# Shaping a minibinder for superoxide reductase

The target is a bacterial superoxide reductase.

Target sequence: MPDRRTFLKSSFAAAAAALMGTGSAEAADSSLLGSVVYTAEHPGKWTQKEGSHAPVITVEGNTVKVQTNHPMTEKHFVVRHTLVLADGVVQGSRTFNAGDPEAVSTYELPEGYTGVVIATSFCNLHDLWLTETRI

Starting binder: GSDDFFRVFDRMAEKIESTSNPREMAALMREFTRLAFRLVRKGRGNSREREAFERAFDKFEEAEVRLLRRLRS

Computed backbone of the complex, before any changes:
């Protein structure tokens, strides 16, 4: 029962599945995964693009680094990162130019923050990608 | 001209702000990115265009949060 929800909390798909059983808030719409928004676990029509589009989150102390391992060219680039915390709180964002050397951004967490950290990575050709971790 | 980009970005930001349909929201976000690509190809915009671009990205960010909330509840 609770173990299944806990088991899934380390990924975005797991977090969505863990919340689906609560019932009283707006229901999670998991049909959006792999059709509107994408993750490494749910690439949908973008299969085999996970490694270059799902952002990688690195946490060191109070600093979060978000990296999308993607080329940055005029025709095909990562447009924007956003870091989203619990309850939909946007901690920060970075809008890239196509000529930027890499799609990397860094953020400072609120002092003592624990909980969900979601990184988004929006590609101009391959849609919005999400990666989740917990601190 | 550059006024046309400014008006198009403003219109797009308004549409993104007003839509509640996630498929329409995603389509608007993709179209926004296509327009941003055209701005990059034309070179740097003036300060008015940059402000409109950044304001439109604020609405884009709000749309991202709305999508995330539907995924997580």
């Amino acid at each position: 029962m609770p173990d299944r929800r806990t088991f899934l909390k380390s990924s975005f798909a797991a977090a969505a599945a863990a919340l689906m059983g609560t019932g009283s808030a707006e229901a999670a719409d998991s049909s959006l995964l792999g059709s509107v928004v994408y993750t490494a676990e749910h690439p949908g029509k973008w299969t085999q693009k996970e490694g270059s589009h799902a952002p990688v989150i690195t946490v060191e102390g109070n600093t979060v680094k978000v990296q999308t391992n993607h080329p940055m060219t005029e025709k095909h680039f990562v447009v924007r990162h956003t870091l989203v915390l619990a309850d939909g709180v946007v901690q920060g964002s970075r809008t890239f130019n196509a000529g930027d050397p890499e799609a990397v951004s860094t953020y400072e967490l609120p002092e003592g923050y624990t909980g969900v950290v979601i990184a988004t990575s929006f590609c101009n050709l391959h849609d919005l990608w999400l990666t989740e971790t917990r601190i | 001209g550059s006024d046309d980009f400014f008006r198009v970005f403003d219109r797009m930001a308004e549409k993104i702000e007003s839509t509640s349909n996630p498929r329409e929201m995603a389509a608007l976000m993709r179209e926004f990115t296509r327009l941003a690509f055209r701005l990059v190809r034309k070179g740097r915009g003036n300060s008015r265009e940059r402000e409109a671009f950044e304001r439109a990205f604020d609405k884009f960010e709000e749309a991202e949060v709305r999508l995330l909330r539907r995924l997580r509840s």

All structures here are modeled, and the effects on binding are computed estimates that no experiment has tested.

## The paired helices and their connecting loop

Q: What does Phe60→Met + Arg69→Ile do in the binder's third helix?

A: It is expected to reduce affinity, so the starting binder remains the working design. Phe60 originally rests against target Arg80 and Phe122, while Arg69 grazes target Asp87 and Gly88. The variant cannot be placed reliably on the target, leaving its contacts unknown.

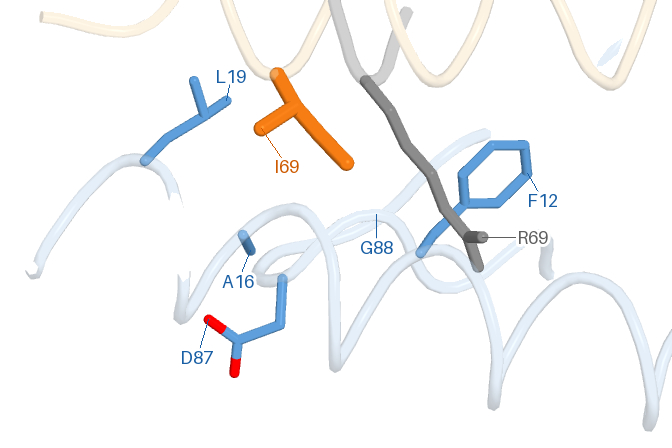
Arg69→Ile, with the old side chain in gray, the new one in orange, and target residues including Leu19, Asp87 and Gly88 in blue. Dashes in these pictures mark polar contacts in a single prediction; the text counts only contacts that most of the models share.

Q: What about Thr33→Met + Glu61→Asp, on the second and third helices?

A: This pair is expected to enhance affinity and enters the working design. Met33 keeps threonine's contacts with target Val79 and Phe122 and trades target Asn124 for Arg80. The shorter Asp61 retains the salt bridge to target Arg80 but lets go of target Val90 and Ser93. Flexible, nonpolar methionine may suit its hydrophobic neighbors better, though either substitution could be responsible.

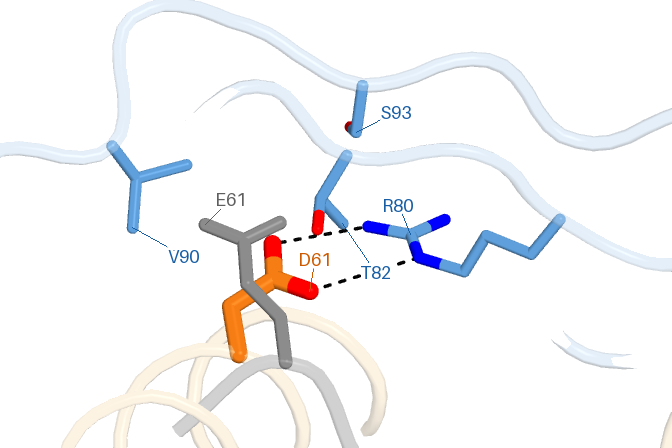
Glu61→Asp beside target Arg80, Thr82, Val90 and Ser93.

Q: How does Met33→Phe + Glu64→Asn fare on the same helices?

A: Affinity is expected to fall. Phe33 touches the same residues as methionine, but neighboring binder Met29 loses target Phe122. Asn64 stays against target Leu128 without glutamate's hydrogen bonds to target Thr82 and Thr120, perhaps because it is too short.

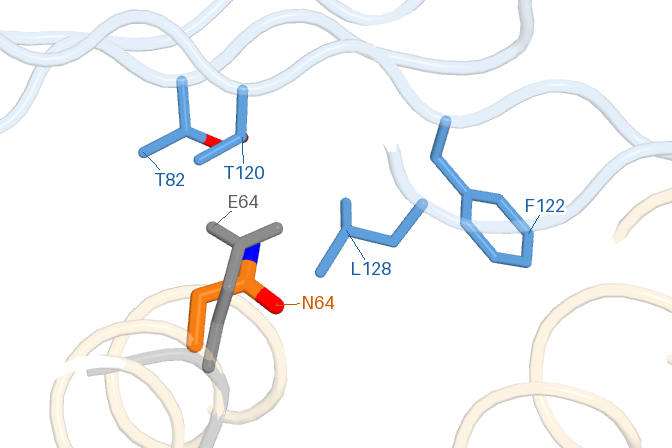
Glu64→Asn among target Thr82, Thr120, Phe122 and Leu128.

Q: What follows from Arg41→Glu + Arg69→Gly, in the connecting loop and third helix?

A: The variant is expected to reduce affinity. Arg41 lies against target Glu74, which the like-charged Glu41 only brushes. Gly69 gives up arginine's contact with target Met20 and its hydrogen bond to the target's Asp87 backbone. Glycine may also loosen the helix.

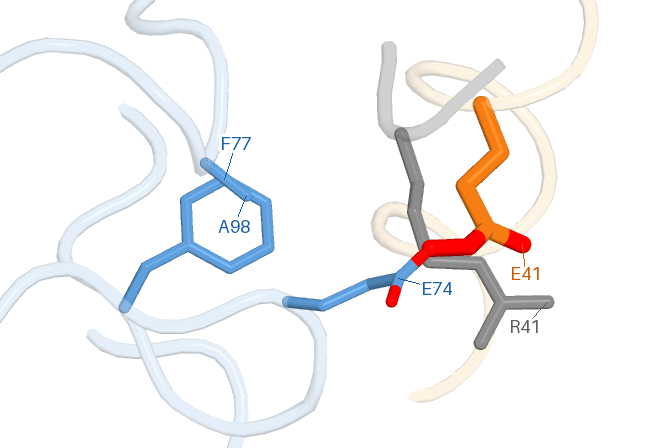
Arg41→Glu near target Glu74, Phe77 and Ala98.

Q: And Val40→Pro + Leu68→Ile, in those same segments?

A: These substitutions are expected to enhance affinity, and both are carried forward. Val40 sits against target Phe77, whereas Pro40 lightly touches target Asn97. Ile68 keeps target Val84 and Ile118 while exchanging target Leu19 for Leu130. The binder shifts, bringing its Ala36 onto target Val79, its Val65 onto target Val84, and its Asp61 into a hydrogen bond with target Thr82. The benefit may come from this broader reseating.

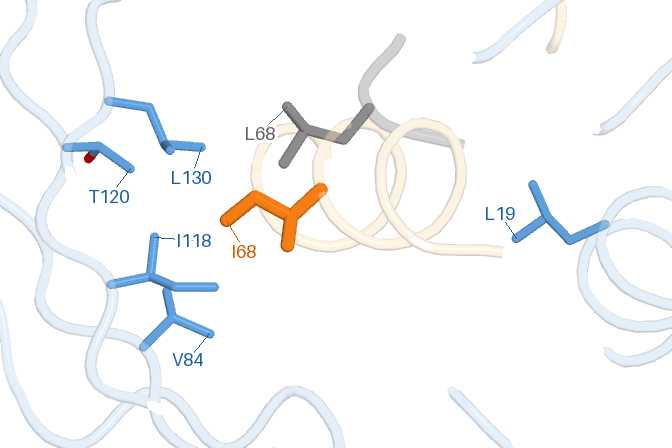
Leu68→Ile among target Leu19, Val84, Ile118 and Leu130.

## The face over the target's strands

Q: What happens with Phe60→Arg + Arg70→Ile in the third helix?

A: A large drop in affinity is expected. Phe60's aromatic contact with target Phe122 gives way to a positive charge beside target Arg80, which probably repels it. Ile70 only skims target Leu32, where arginine makes fuller contact, and the binder moves.

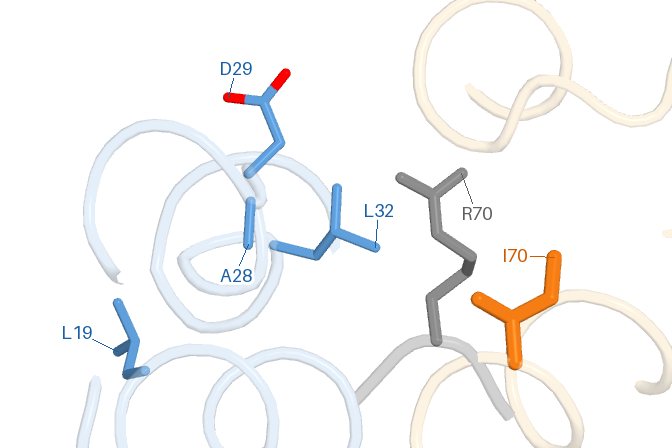
Arg70→Ile near target Ala28, Asp29 and Leu32.

Q: How does Ala26→Gly + Phe57→Leu + Asp61→Leu + Glu64→Asp play out across both helices?

A: It is expected to reduce affinity sharply. Gly26 nearly loses alanine's contact with target Val36, while Leu57 keeps phenylalanine's partners, target Arg80 and Thr95. Leu61 touches target Thr82 but cannot hydrogen-bond to it or form the salt bridge with target Arg80. Asp64 loses the hydrogen bonds to target Thr82 and Thr120. Dismantling this polar network is a plausible cause, though no substitution is tested alone.

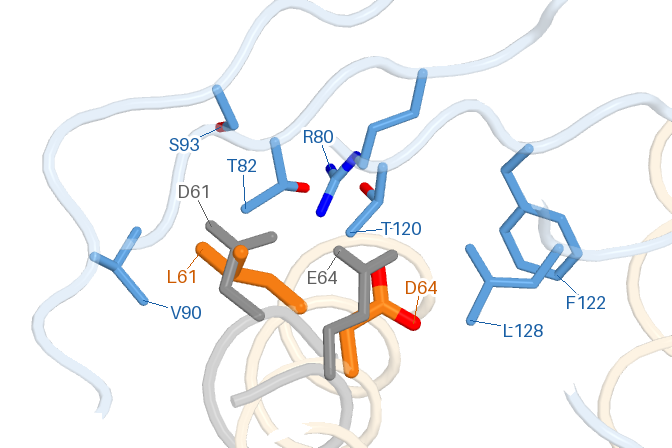
Asp61→Leu + Glu64→Asp facing target Arg80, Thr82, Thr120 and Leu128.

Q: What does Met33→Trp + Arg70→Leu bring?

A: Affinity is expected to fall steeply. Trp33 touches target Val79 and Phe122 as methionine does, but the binder shifts, and its Met29 and Ala36 lose their hold on that patch. The bulky ring may crowd them away. Leu70 retains little of arginine's contact with target Leu32.

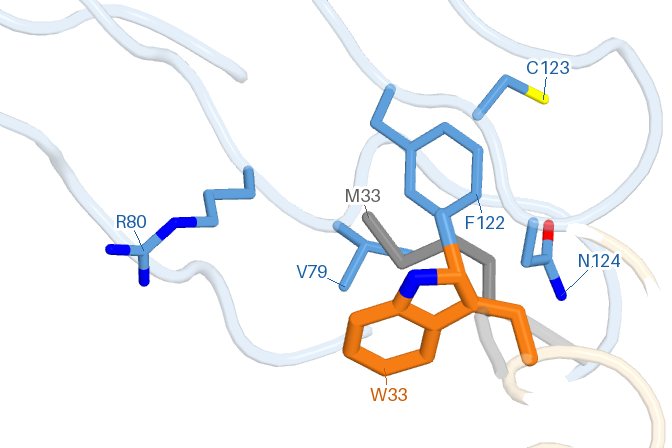
Met33→Trp beside target Val79, Arg80 and Phe122.

Q: What about Pro22→Trp + Met33→Asn, both in the second helix?

A: The pair is expected to reduce affinity. Trp22 meets target Leu32 just as proline does. Asn33 keeps target Phe122 but loses target Val79, and binder Met29 and Ala36 again disengage as the pose changes. A small polar amide seems a poor match for this greasy patch.

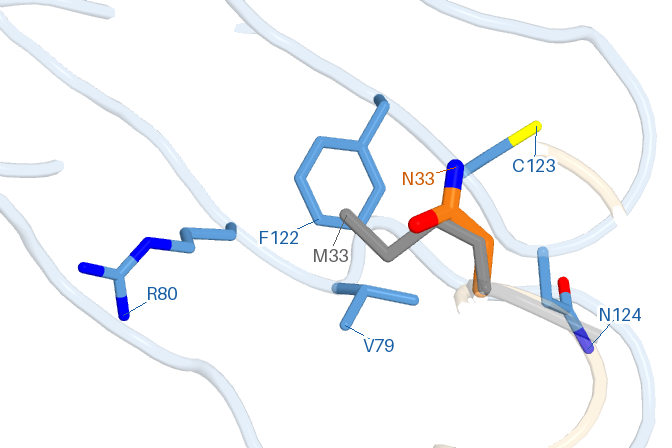
Met33→Asn beside target Val79, Phe122 and Asn124.

Q: How does the interface take Phe37→Leu + Val65→Asn, one on each helix?

A: Lower affinity is expected. Leu37 preserves phenylalanine's contact with target Phe77 and adds target Asn124. Asn65 replaces valine's nonpolar contacts at target Val84 and Gly88 with a hydrogen bond to that glycine's backbone. This may not repay the lost packing, especially as binder Asp61 and Arg69 also lose hydrogen bonds.

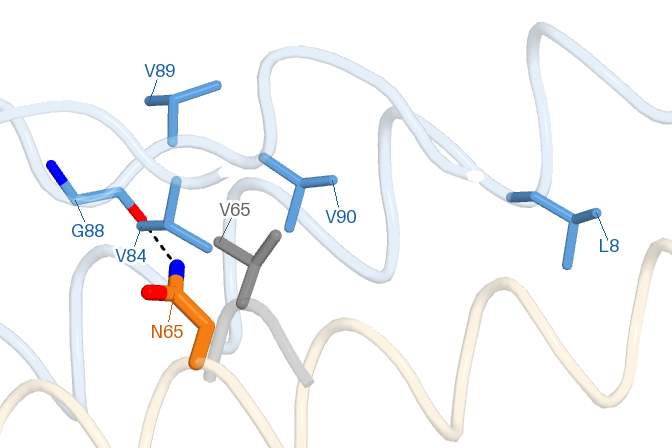
Val65→Asn near target Val84, Gly88 and Val89.

Q: What is the effect of Met29→Phe + Glu62→Trp, again spanning the helices?

A: It is expected to reduce affinity greatly. Met29 leans on target Phe122, whereas Phe29 meets target Val36 and Leu128. Glu62 grazes target Phe12, and Trp62 finds no lasting partner. The binder shifts and its Met33 and Ala36 leave target Val79, suggesting a disturbed hydrophobic center.

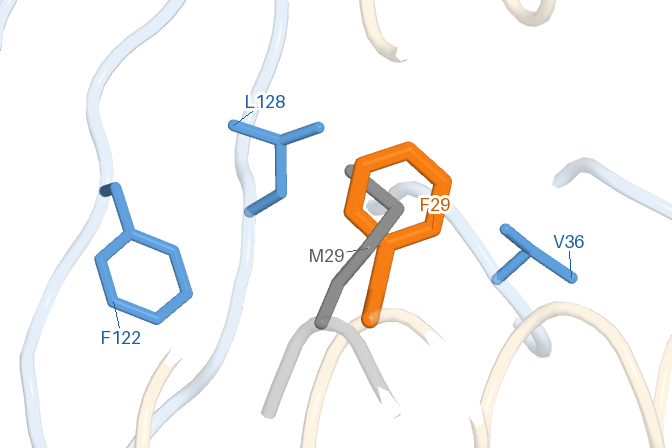
Met29→Phe among target Val36, Phe122 and Leu128.

## The helix ends around target Leu32

Q: What comes of Asp4→Pro + Met12→Leu + Leu71→Ile + Arg72→Ala, toward the binder's two ends?

A: This set is expected to enhance affinity and becomes the working design. Binder positions 4 and 12 have no stable target contact before or after. Ile71 keeps leucine's partners, target Leu32, Leu33 and Val37. Ala72 settles against target Ala16, giving up arginine's salt bridge to target Glu132 but also its proximity to the positive target Arg134. Binder Arg23 gains a hydrogen bond to target Ser31 and contact with target Leu32. A closer fit here may help, though the credit cannot be divided.

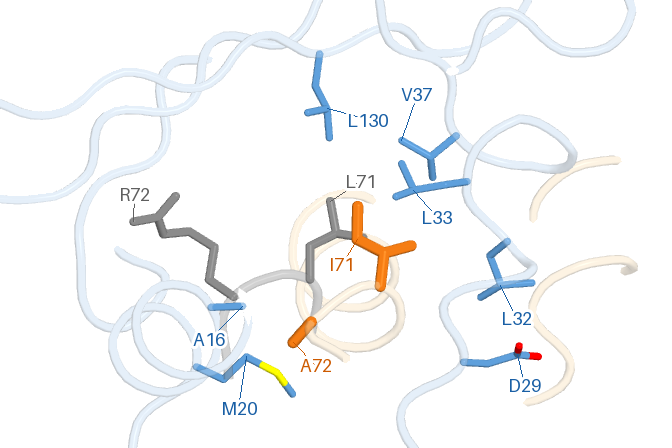
Leu71→Ile + Arg72→Ala near target Ala16, Leu32, Leu33 and Val37.

Q: What does Ser18→Arg + Pro22→Asn do where the first helix leads into the second?

A: It is expected to reduce affinity. Neither serine nor arginine at binder position 18 steadily engages the target, and Asn22 keeps proline's contact with target Leu32. Next door, however, binder Arg23 loses its contacts with target Ser31, Leu32 and Ser35. Proline's rigid ring may help position the start of this helix.

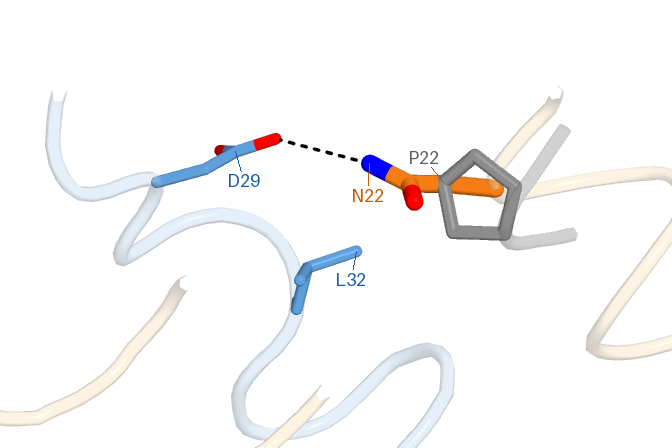
Pro22→Asn beside target Asp29 and Leu32.

Q: And Pro22→Asn + Ser73→Gln, which involves the binder's C-terminus?

A: Affinity is again expected to decline. Asn22 now leaves target Leu32 for Val36 and hydrogen-bonds to target Ser31 and Ser35. Where serine hardly reaches the target, Gln73 meets target Met20 and Glu26 and forms a backbone hydrogen bond with target Ala28. Binder Arg23 and Met29 lose contacts, but given the gains, the contacts do not clearly explain the result.

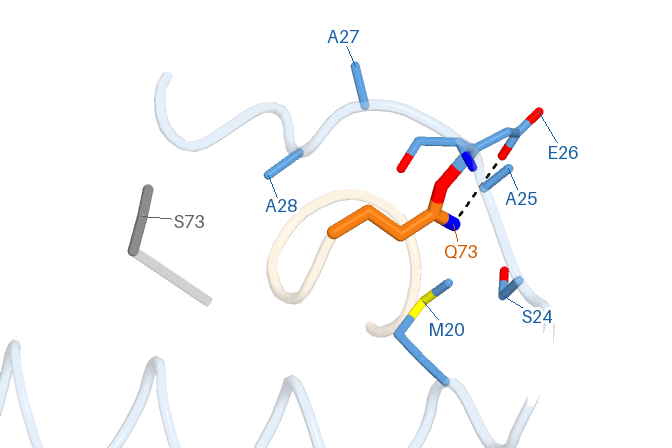
Ser73→Gln near target Met20, Glu26 and Ala28, with the old binder overlaid on the new pose.

## The rim of the interface

Q: How does Ala36→Glu + Arg70→Val fare, late in the second and third helices?

A: Much lower affinity is expected. Ala36 nestles against target Val79, while the larger, charged Glu36 finds no steady partner. Val70 touches target Leu32 but forfeits arginine's contacts with target Glu26, Ala27 and Asp29, including hydrogen bonds to the backbone. Either loss could matter.

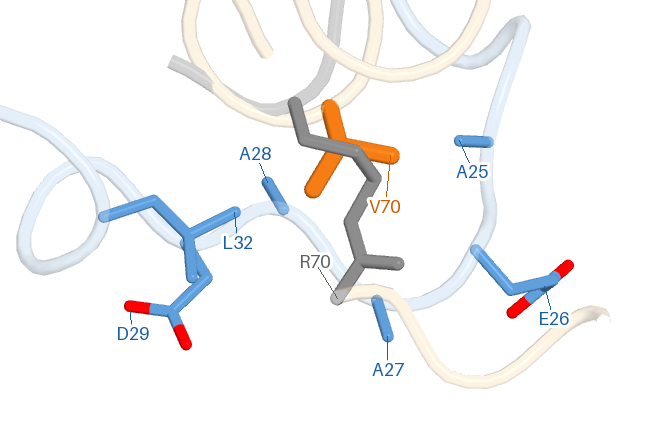
Arg70→Val beside target Glu26, Ala27, Asp29 and Leu32.

Q: What happens with Arg34→Lys + Phe37→Lys + Phe57→Gln + Val65→Glu along both helices?

A: The combination is expected to reduce affinity substantially. Lys34 loses a faint contact with target Asn124, and Lys37, like phenylalanine, only skims target Glu74 and Phe77. Gln57 hydrogen-bonds to target Arg80 and Thr95, where the aromatic ring previously lay. Glu65 leaves target Val84 for Gly88 and a hydrogen bond to the target's Val89 backbone. The new polar bonds probably fail to offset the lost hydrophobic burial.

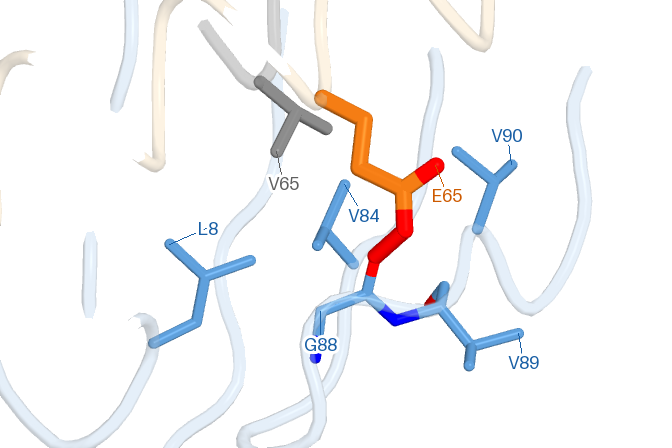
Val65→Glu near target Val84, Gly88 and Val89.

## The whole interface

The best design carries Asp4→Pro + Met12→Leu + Thr33→Met + Val40→Pro + Glu61→Asp + Leu68→Ile + Leu71→Ile + Arg72→Ala. Together these are expected to enhance affinity greatly over the start, and the interface is modeled with confidence.

Final binder: GSDPFFRVFDRLAEKIESTSNPREMAALMREFMRLAFRLPRKGRGNSREREAFERAFDKFDEAEVRLIRRIAS

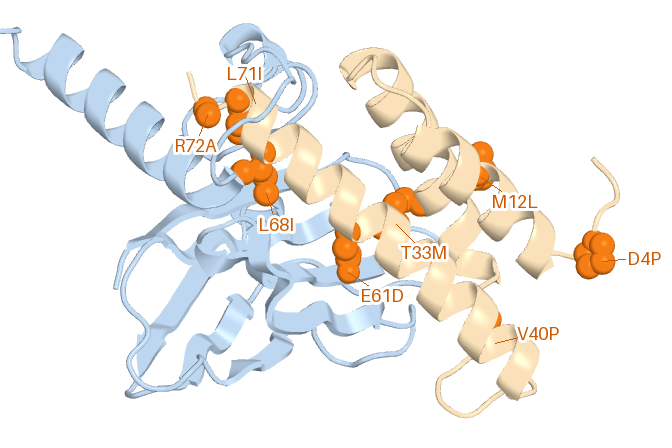
The final complex, with the target in pale blue, the binder in pale orange, and side chains that differ from the start as orange spheres.

Because substitutions always come in groups, preferences at single positions are inferences. The predictions favor a hydrophobic center, with binder Met29, Met33, Ala36 and Phe60 covering target Val79 and Phe122, and binder Phe57 lying across target Arg80 and Thr95. Flexible methionine appears preferable to aromatic rings at binder positions 29 and 33, and to small polar residues at 33.

Beside that center, they favor acids of particular lengths: binder Asp61 for target Arg80 and Thr82, and the longer Glu64 to reach target Thr120. Aliphatic side chains at binder positions 65, 67, 68, 71 and 72 extend the nonpolar surface, while binder Pro22, Arg23 and Arg70 hold the target segment from Glu26 to Ser35.

The predictions argue against a positive charge facing target Arg80, a shortened side chain at binder position 64, and polar replacements at binder positions 36, 57 and 65, even where these offer new hydrogen bonds.